Antibody variants against a Dabb family protein

The target is a Dabb family protein from Gemmatimonas sp., and its sequence here may cover just one domain.

Target sequence: MPMLVHAVYFWLRPDLSDDERASFESNLKALSAIPSQGCYIGTPASTDRPVIDRTYTWALVLLFRDMAEHDAYQVHPAHQQFVAQNKSRWSRVQIYDSE

The site combines a helical surface with neighbouring strands and loops. The binder is an antibody Fv, numbered sequentially along each chain.

Starting design: VH: QVQLVQSGAEVKKPGASVKVSCKAFGYTFTDHGMHWVRQAPGQGLEWVGWISDDGDITRYAQKFQGRVTMTRDTSISTAYMELSRLRSDDTAVYYCAREKYLGPGQLDSWGQGTMVTVSS VL: DIQMTQSPSSVSASVGDRVTIACQASQYIDLYLNWYQQRPGKAPQLLIYKASILQSGVPSRFSGSGSGTDFTLTINSLQPEDFATYYCQQDLVYPETFGGGTKLEIK

Here is the predicted structure of the unmutated complex.
């Protein structure tokens, strides 16, 4: 049965302080407490080929059982707080949803 | 219950500055950010910028960067937008609008608008 | 910046008709799409947020659908008070951009 894969890539503003960067990382990692089938958080890996985009700051990849679990995640209070605290800190977001 | 009341219409010459005020009623002012959106006569809506709930952070659309300043005075529940070096194409109605929740720009309450006319 | 494209730019319809307005984002915005109604001479009002959730007090004849890049506002059983201009807006990133608007005229 196909899962819904929700992959999100954040580009942080270059003018953030060290405290703001640490806060973003901490808040992003706290999203792992929201129910999902898997939650992976990372930075660009050491792989380095022309086709690999290493320009993002943080990646968040979530696995959901179905669209209903995705929708519940999107309205979860912890997710809403993450957006409230961090939207001013990113300059770009790229999202890929696949199933 | 939520109400945003803006200062009155302004007529300015090119090169001048304008400062529009937006007084908030019926909610905890420091719990919500404020957006500014303008609309030239007969045209659509154009986002100008945003100021955070505590006033510490601002974000402006690129075309206004360097000409707009957004501030707020929490002691009188009032937000301000100042636009400098006015040009005739800045003629528009300027709206303040409150975001529904911190973060998303879901603008659930709007001021009545302030007409700013720039003519030589 | 994310560009928002609305179509059609204007539409004429009769009371009781079903009207559909489209909005397309230049990149994937998931559910970060809001709809506003602006009656002549008035400030805009929030109709729908998060693509499909009706704002409190909005009649059920309004509905929103879509995700990703393609979104639709539907008005079932058009009423005289629905004569207005409708705007979509993305709120994923700053600057929060609006579509160009769709003017709905009642025949």
């Amino acid at each position: 049965m196909p899962m819904l894969v929700h992959a999100v890539y954040f580009w942080l503003r270059p003018d953030l302080s060290d405290d703001e960067r640490a806060s973003f990382e901490s808040n992003l990692k706290a999203l792992s407490a929201i129910p999902s089938q898997g939650c992976y958080i990372g930075t660009p890996a050491s792989t380095d080929r022309p086709v690999i985009d290493r320009t993002y700051t943080w990646a968040l990849v979530l696995l959901f059982r179905d669209m209903a679990e995705h929708d519940a995640y999107q309205v979860h209070p912890a997710h809403q707080q993450f957006v409230a605290q961090n939207k001013s800190r990113w300059s770009r977001v790229q999202i890929y949803d696949s199933e | 219950q939520v109400q945003l009341v803006q200062s009155g219409a302004e007529v300015k010459k090119p090169g001048a500055s304008v400062k529009v005020s937006c007084k908030a009623f019926g909610y905890t002012f420091t719990d919500h950010g404020m957006h500014w959106v303008r609309q030239a006569p007969g045209q659509g809506l154009e986002w100008v910028g945003w100021i955070s709930d505590d006033g510490d952070i601002t974000r402006y659309a690129q075309k206004f960067q360097g000409r707009v300043t957004m501030t707020r005075d929490t002691s009188i529940s009032t937000a301000y937008m100042e636009l400098s070096r006015l040009r005739s194409d800045d003629t528009a109605v300027y709206y303040c609008a409150r975001e529904k929740y911190l973060g998303p720009g879901q603008l659930d309450s709007w001021g009545q608008g302030t007409m700013v006319t720039v003519s030589s | 910046d994310i560009q928002m494209t609305q179509s059609p730019s204007s539409v004429s319809a009769s009371v009781g008709d079903r009207v559909t307005i489209a909005c397309q984002a230049s990149q994937y915005i998931d559910l970060y799409l809001n709809w506003y109604q602006q009656r002549p001479g008035k400030a805009p009002q929030l109709l729908i947020y998060k693509a499909s959730i009706l704002q409190s007090g909005v009649p059920s004849r309004f509905s929103g659908s879509g995700s990703g890049t393609d979104f639709t506002l539907t008005i079932n059983s058009l009423q005289p008070e629905d004569f207005a201009t409708y705007y979509c807006q993305q709120d994923l990133v700053y600057p929060e951009t609006f579509g160009g608007g769709t003017k709905l005229e009642i025949k």

All structures and binding effects described here are computed, and none of these antibodies has been made or tested. Each trial mutates the working design, the best so far, and is compared with it.

Trial 1. Tryptophan in place of heavy-chain Arg59, with glutamate in place of light-chain Leu92, is predicted to be strongly deleterious. In the starting design, the arginine lies against target Arg13 and Ser88 and hydrogen-bonds to the serine's backbone, while the leucine covers target Val93 and Ile95. The variant cannot be placed reliably on the target, so its contacts are unknown, though a charge would plausibly suit that hydrophobic strand poorly.

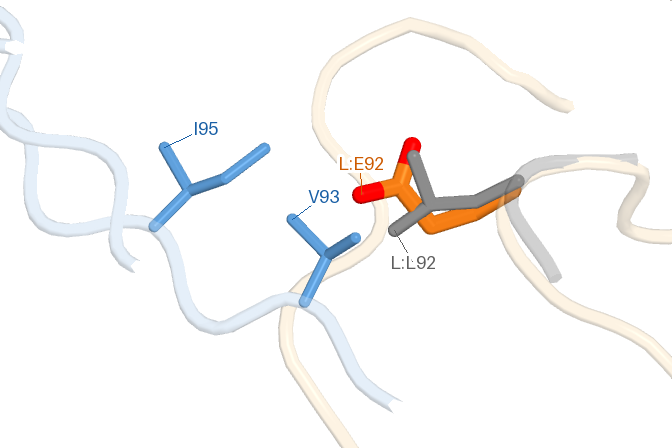
Glutamate in place of light-chain Leu92, overlaid on the earlier pose near target Val93 and Ile95, with the old side chain gray, the new one orange and target residues blue. The close-ups each come from a single predicted structure, whose polar contacts are dashed; the discussion ignores those that don't recur across predictions.

Trial 2. Serine in place of heavy-chain Arg59 and threonine in place of heavy-chain Gly103 are expected to reduce affinity. The modelled pose is again uncertain. Serine may be too short to reach the backbone of target Ser88, and threonine may distort the loop where the flexible glycine makes a backbone hydrogen bond to target Lys87.

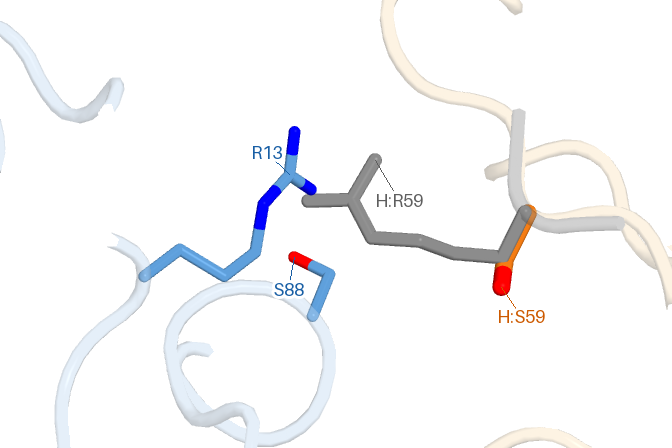
Serine in place of heavy-chain Arg59, with target Arg13 and Ser88.

Trial 3. Lysine in place of heavy-chain Tyr101, with arginine in place of light-chain Ser52, is expected to enhance affinity greatly. Neither old residue contacts the target steadily. The arginine now forms a salt bridge with target Asp71, whereas the lysine only grazes target Ala84. Heavy-chain Pro104 also gains packing against target Ala84 and Lys87, while heavy-chain Gly103 loses its hydrogen bond. The new charge pair is an appealing explanation, but neither mutation is tested alone. Both enter the working design.

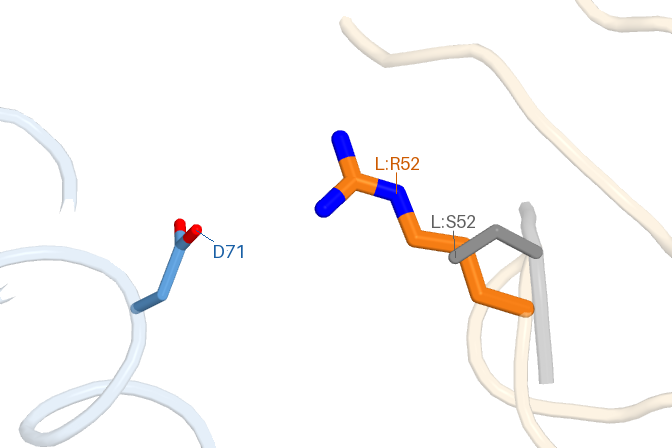
Arginine in place of light-chain Ser52, with target Asp71.

Trial 4. Glycine in place of light-chain Arg52 and asparagine in place of light-chain Leu92 are predicted to be strongly deleterious. No dependable pose emerges. Glycine cannot maintain the salt bridge to target Asp71, and asparagine puts a polar group where the leucine sits, its backbone bonded to target Trp90. Either change could account for the loss.

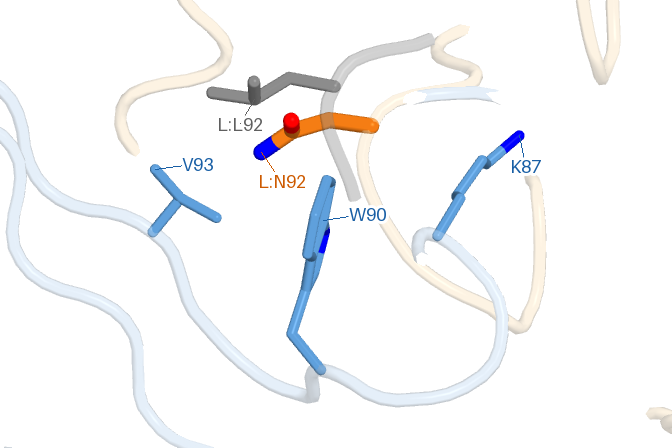
Asparagine in place of light-chain Leu92, with target Lys87, Trp90 and Val93.

Trial 5. With tyrosine in place of heavy-chain Leu102 and alanine in place of light-chain Asp30, reduced affinity is expected. The tyrosine brushes target Gln80, Gln81 and Ala84 much as the leucine does. Alanine removes a negative charge near target Asp97, but trades a hydrogen bond to target Gln74 for a faint contact with target Ile95. Light-chain Arg52 also loses its salt bridge, and light-chain Gln27 its bond to the backbone of target Val93. These polar losses seem to outweigh any relief from repulsion.

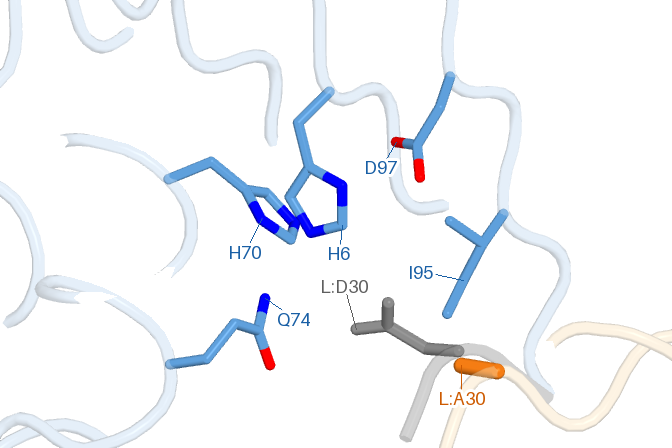
Alanine in place of light-chain Asp30, with target His70, Gln74, Ile95 and Asp97.

Trial 6. Tyrosine in place of both heavy-chain Arg59 and heavy-chain Lys101 is predicted to be strongly deleterious. The new Tyr59 still rests against target Arg13, without the like charge, but lacks the hydrogen bond to the backbone of target Ser88. The restored Tyr101 skims target Gln80 instead of Ala84, and light-chain Gln27 again loses its bond. The arginine's hydrogen bond may be worth its awkward charge, although the reversal at position 101 could also contribute.

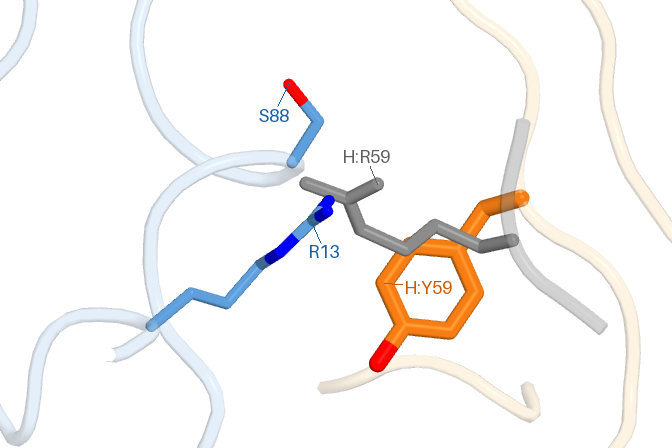
Tyrosine in place of heavy-chain Arg59, with target Arg13 and Ser88.

Trial 7. Aspartate in place of light-chain Glu96 is predicted to be beneficial. Both acids form a salt bridge with target Lys87, so the contacts alone do not explain the gain. Aspartate is one methylene shorter and may hold the charge at a better distance, or give up less freedom on binding. The mutation is carried forward.

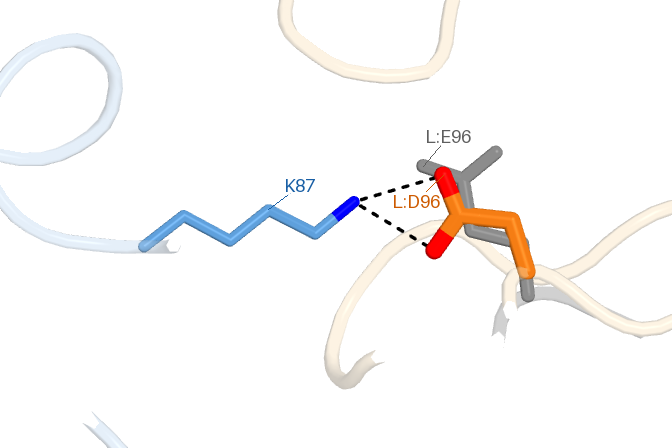
Aspartate in place of light-chain Glu96, with target Lys87.

Trial 8. Glutamate in place of light-chain Tyr94 is expected to reduce affinity. The tyrosine, in CDR-L3, lies against target Lys87 and Ser88. Glutamate touches only the lysine and forms no salt bridge with it. Since that lysine already pairs with light-chain Asp96, a nonpolar surface along its hydrocarbon stem may be more useful than another acid.

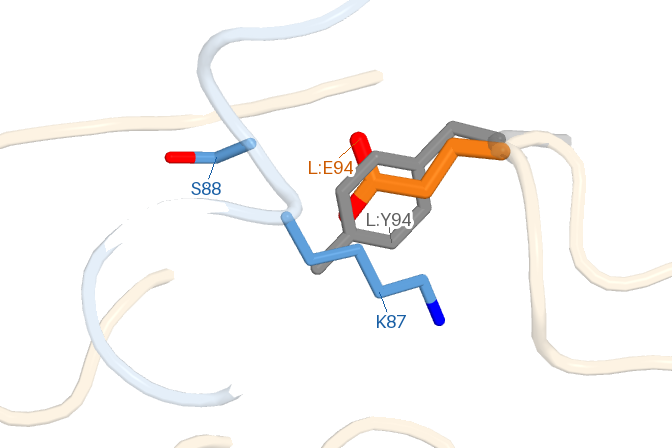
Glutamate in place of light-chain Tyr94, with target Lys87 and Ser88.

Trial 9. Leucine in place of light-chain Ile29, with glutamate in place of light-chain Gln55, is expected to enhance affinity. Neither position has a lasting contact with the target, before or after. However, target His70 gains a hydrogen bond from light-chain Asp30 and packing from light-chain Leu31. This suggests an indirect effect, perhaps a resettling of CDR-L1, that cannot be assigned to either mutation alone. The working design takes both.

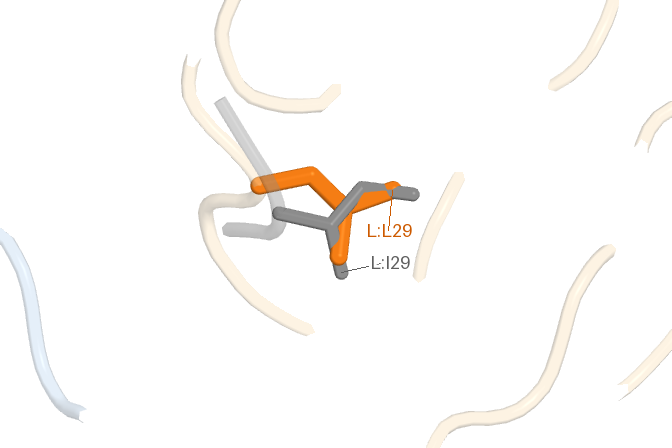
Leucine in place of light-chain Ile29, with no target residue near enough to draw.

Trial 10. Leucine in place of heavy-chain Trp50 and isoleucine in place of light-chain Tyr28 are predicted to be deleterious. The leucine loses the tryptophan's contact with target Ser88. The isoleucine still meets target Ile95, but gives up the tyrosine's packing and hydrogen bond with target Asp97. Both aromatic residues appear to offer a reach that the smaller replacements lack.

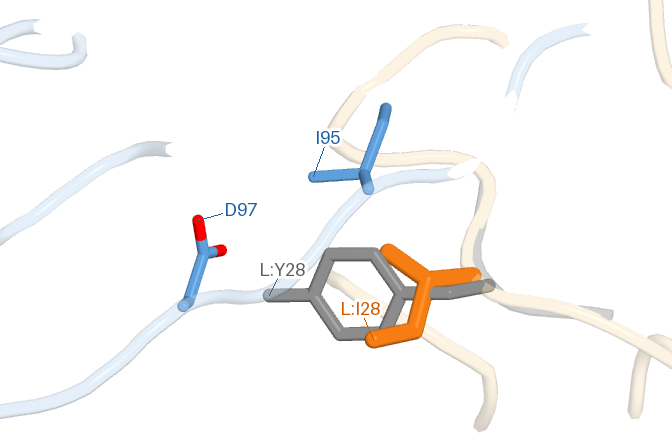
Isoleucine in place of light-chain Tyr28, with target Ile95 and Asp97.

Trial 11. Histidine in place of heavy-chain Leu102, with glutamine in place of light-chain Tyr94, is expected to reduce affinity. The leucine's packing against target Gln81 and the tyrosine's against target Lys87 and Ser88 give way to glancing contacts. Light-chain Tyr32 also leaves target Val83. The more polar pair seems to fit the helical surface loosely.

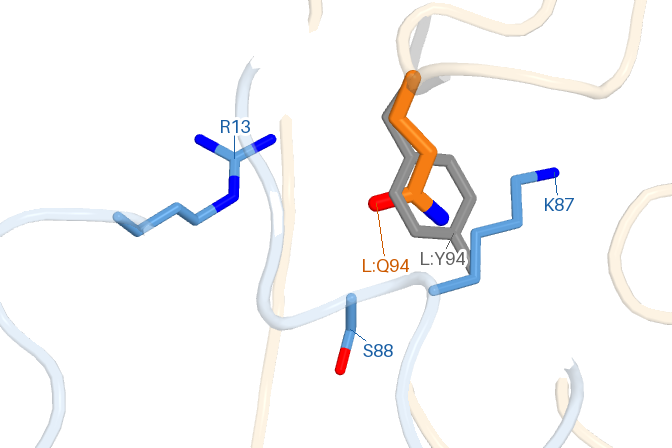
Glutamine in place of light-chain Tyr94, with target Arg13, Lys87 and Ser88.

Trial 12. Isoleucine in place of light-chain Tyr94 is predicted to be neutral, and the working design stays as it is. Packing against target Lys87 persists, while contact with target Ser88 is lost, as is that between light-chain Tyr32 and target Val83. Glutamate in trial 8 loses the same serine contact yet fares worse, so nonpolar character beside the lysine probably matters more than reaching the serine.

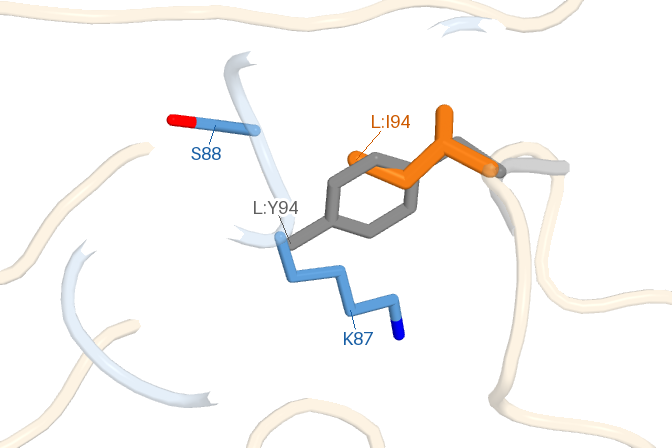
Isoleucine in place of light-chain Tyr94, with target Lys87 and Ser88.

Trial 13. With phenylalanine in place of light-chain Tyr32, affinity is expected to be essentially unchanged. Either ring rests on target Val83, suggesting that the hydroxyl adds little. The working design keeps its tyrosine.

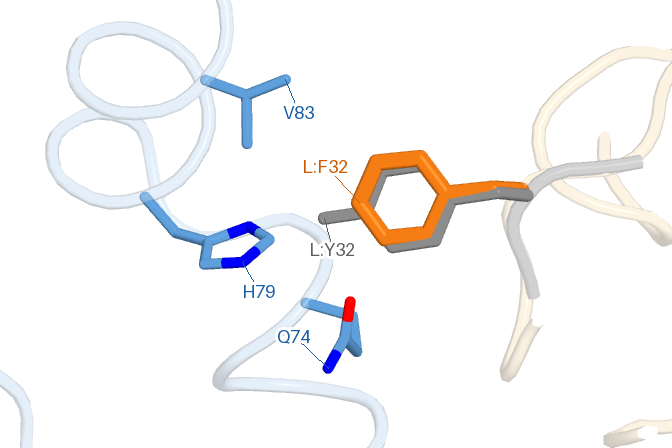
Phenylalanine in place of light-chain Tyr32, with target Gln74, His79 and Val83.

Trial 14. Alanine in place of light-chain Leu31 and glutamate in place of light-chain Leu92 are expected to reduce affinity sharply. Alanine loses the packing against target His70 and Gln74. Glutamate retains the backbone hydrogen bond to target Trp90, which needs no particular side chain, but no longer covers target Val93. Light-chain Asp30 shifts from target His70 and Asp97 toward Ile95, and light-chain Lys50 gains a bond to the backbone of target Gln74. These adjustments apparently cannot make up for the missing leucines.

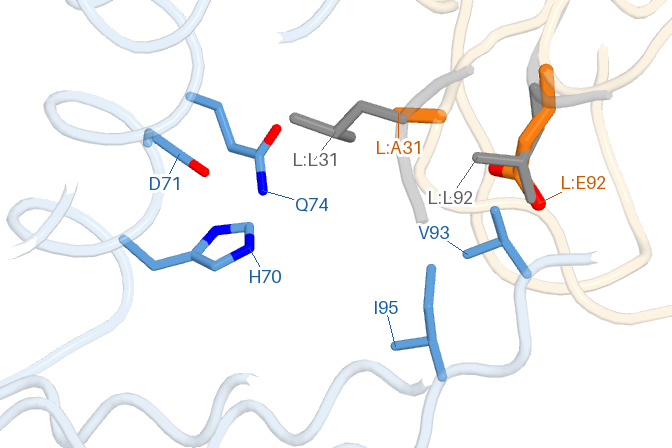
Glutamate in place of light-chain Leu92 and alanine in place of light-chain Leu31, with target His70, Gln74, Val93 and Ile95.

Trial 15. Valine in place of heavy-chain Leu102, with phenylalanine in place of light-chain Leu31, is predicted to be deleterious. The shorter valine only grazes target Gln81 and its neighbours. Phenylalanine keeps contact with target Gln74 but not His70, and light-chain Asp30 loses its hydrogen bonds to both. Light-chain Tyr28 also stops packing against target Asp97. The bulky ring may disturb CDR-L1, though the valine could share the cost.

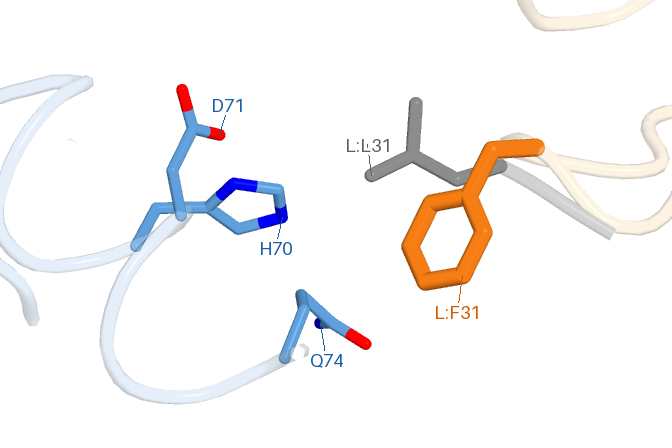
Phenylalanine in place of light-chain Leu31, with target His70, Asp71 and Gln74.

Trial 16. Tyrosine in place of heavy-chain Leu102 and phenylalanine in place of light-chain Tyr94 are predicted to be neutral and are not carried forward. The tyrosine preserves packing against target Gln81, and the phenylalanine against target Lys87 and Ser88, although light-chain Tyr32 slips off target Val83. Tolerance of heavy-chain Tyr102 here suggests that removing light-chain Asp30 is the costlier change in trial 5.

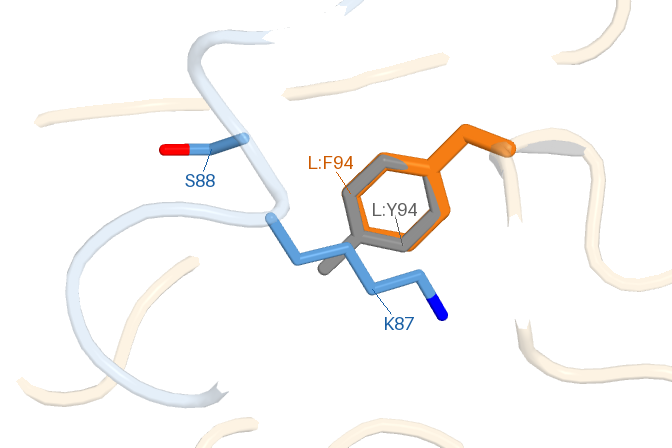
Phenylalanine in place of light-chain Tyr94, with target Lys87 and Ser88.

Trial 17. Isoleucine in place of light-chain Val93, with glutamine in place of light-chain Tyr94, is expected to reduce affinity. The isoleucine keeps contact with target Val93 and adds target Arg92, while the glutamine retains target Lys87 but loses Ser88. Light-chain Tyr32 exchanges packing against target Val83 for a hydrogen bond to target Gln74. The result fits a penalty for polar residues at light-chain position 94, though neither mutation is isolated.

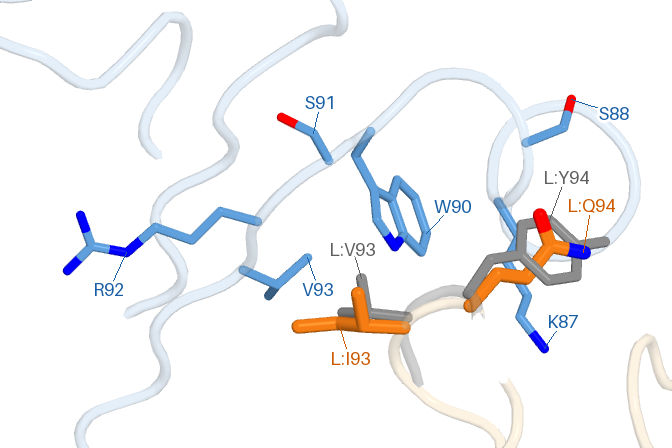
Isoleucine in place of light-chain Val93 and glutamine in place of light-chain Tyr94, with target Lys87, Ser88, Arg92 and Val93.

The best design overall is the working design from trial 9. It carries heavy-chain Lys101 and light-chain Leu29, Arg52, Glu55 and Asp96. Its interface is modelled with confidence, and its predicted binding is far better than that of the starting design.

Final design: VH: QVQLVQSGAEVKKPGASVKVSCKAFGYTFTDHGMHWVRQAPGQGLEWVGWISDDGDITRYAQKFQGRVTMTRDTSISTAYMELSRLRSDDTAVYYCAREKKLGPGQLDSWGQGTMVTVSS VL: DIQMTQSPSSVSASVGDRVTIACQASQYLDLYLNWYQQRPGKAPQLLIYKARILESGVPSRFSGSGSGTDFTLTINSLQPEDFATYYCQQDLVYPDTFGGGTKLEIK

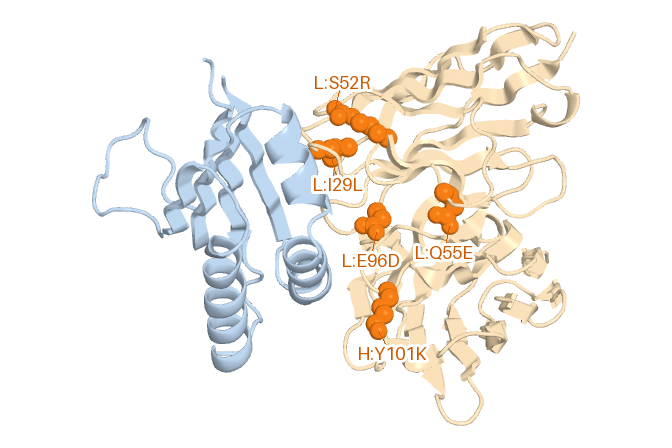
The whole final complex, with the target pale blue, the binder pale orange and side chains that differ from the start as orange spheres.

Against this target, the predictions favor complementary charges on the helical surface: arginine at light-chain 52 for target Asp71, and aspartate over glutamate at light-chain 96 for target Lys87. They also favor keeping the hydrogen-bonding side chains of light-chain Tyr28, light-chain Asp30 and heavy-chain Arg59, even though the latter two sit near like charges. Heavy-chain Lys101 and light-chain Leu29 and Glu55 belong to beneficial pairs despite making little or no contact.

For packing, the predictions favor leucines at light-chain 31 and 92, an aromatic ring at light-chain 32, and tyrosine, phenylalanine or isoleucine at light-chain 94. Heavy-chain Trp50, Pro104 and a leucine or tyrosine at 102 complete the cover of the helical surface. They disfavor acids or amides at light-chain 92 and 94, a much smaller or larger residue at light-chain 31, and removing a like charge at the price of a hydrogen bond. Because most mutations come in pairs, these preferences are clearest at light-chain 32, 94 and 96, where single changes are compared.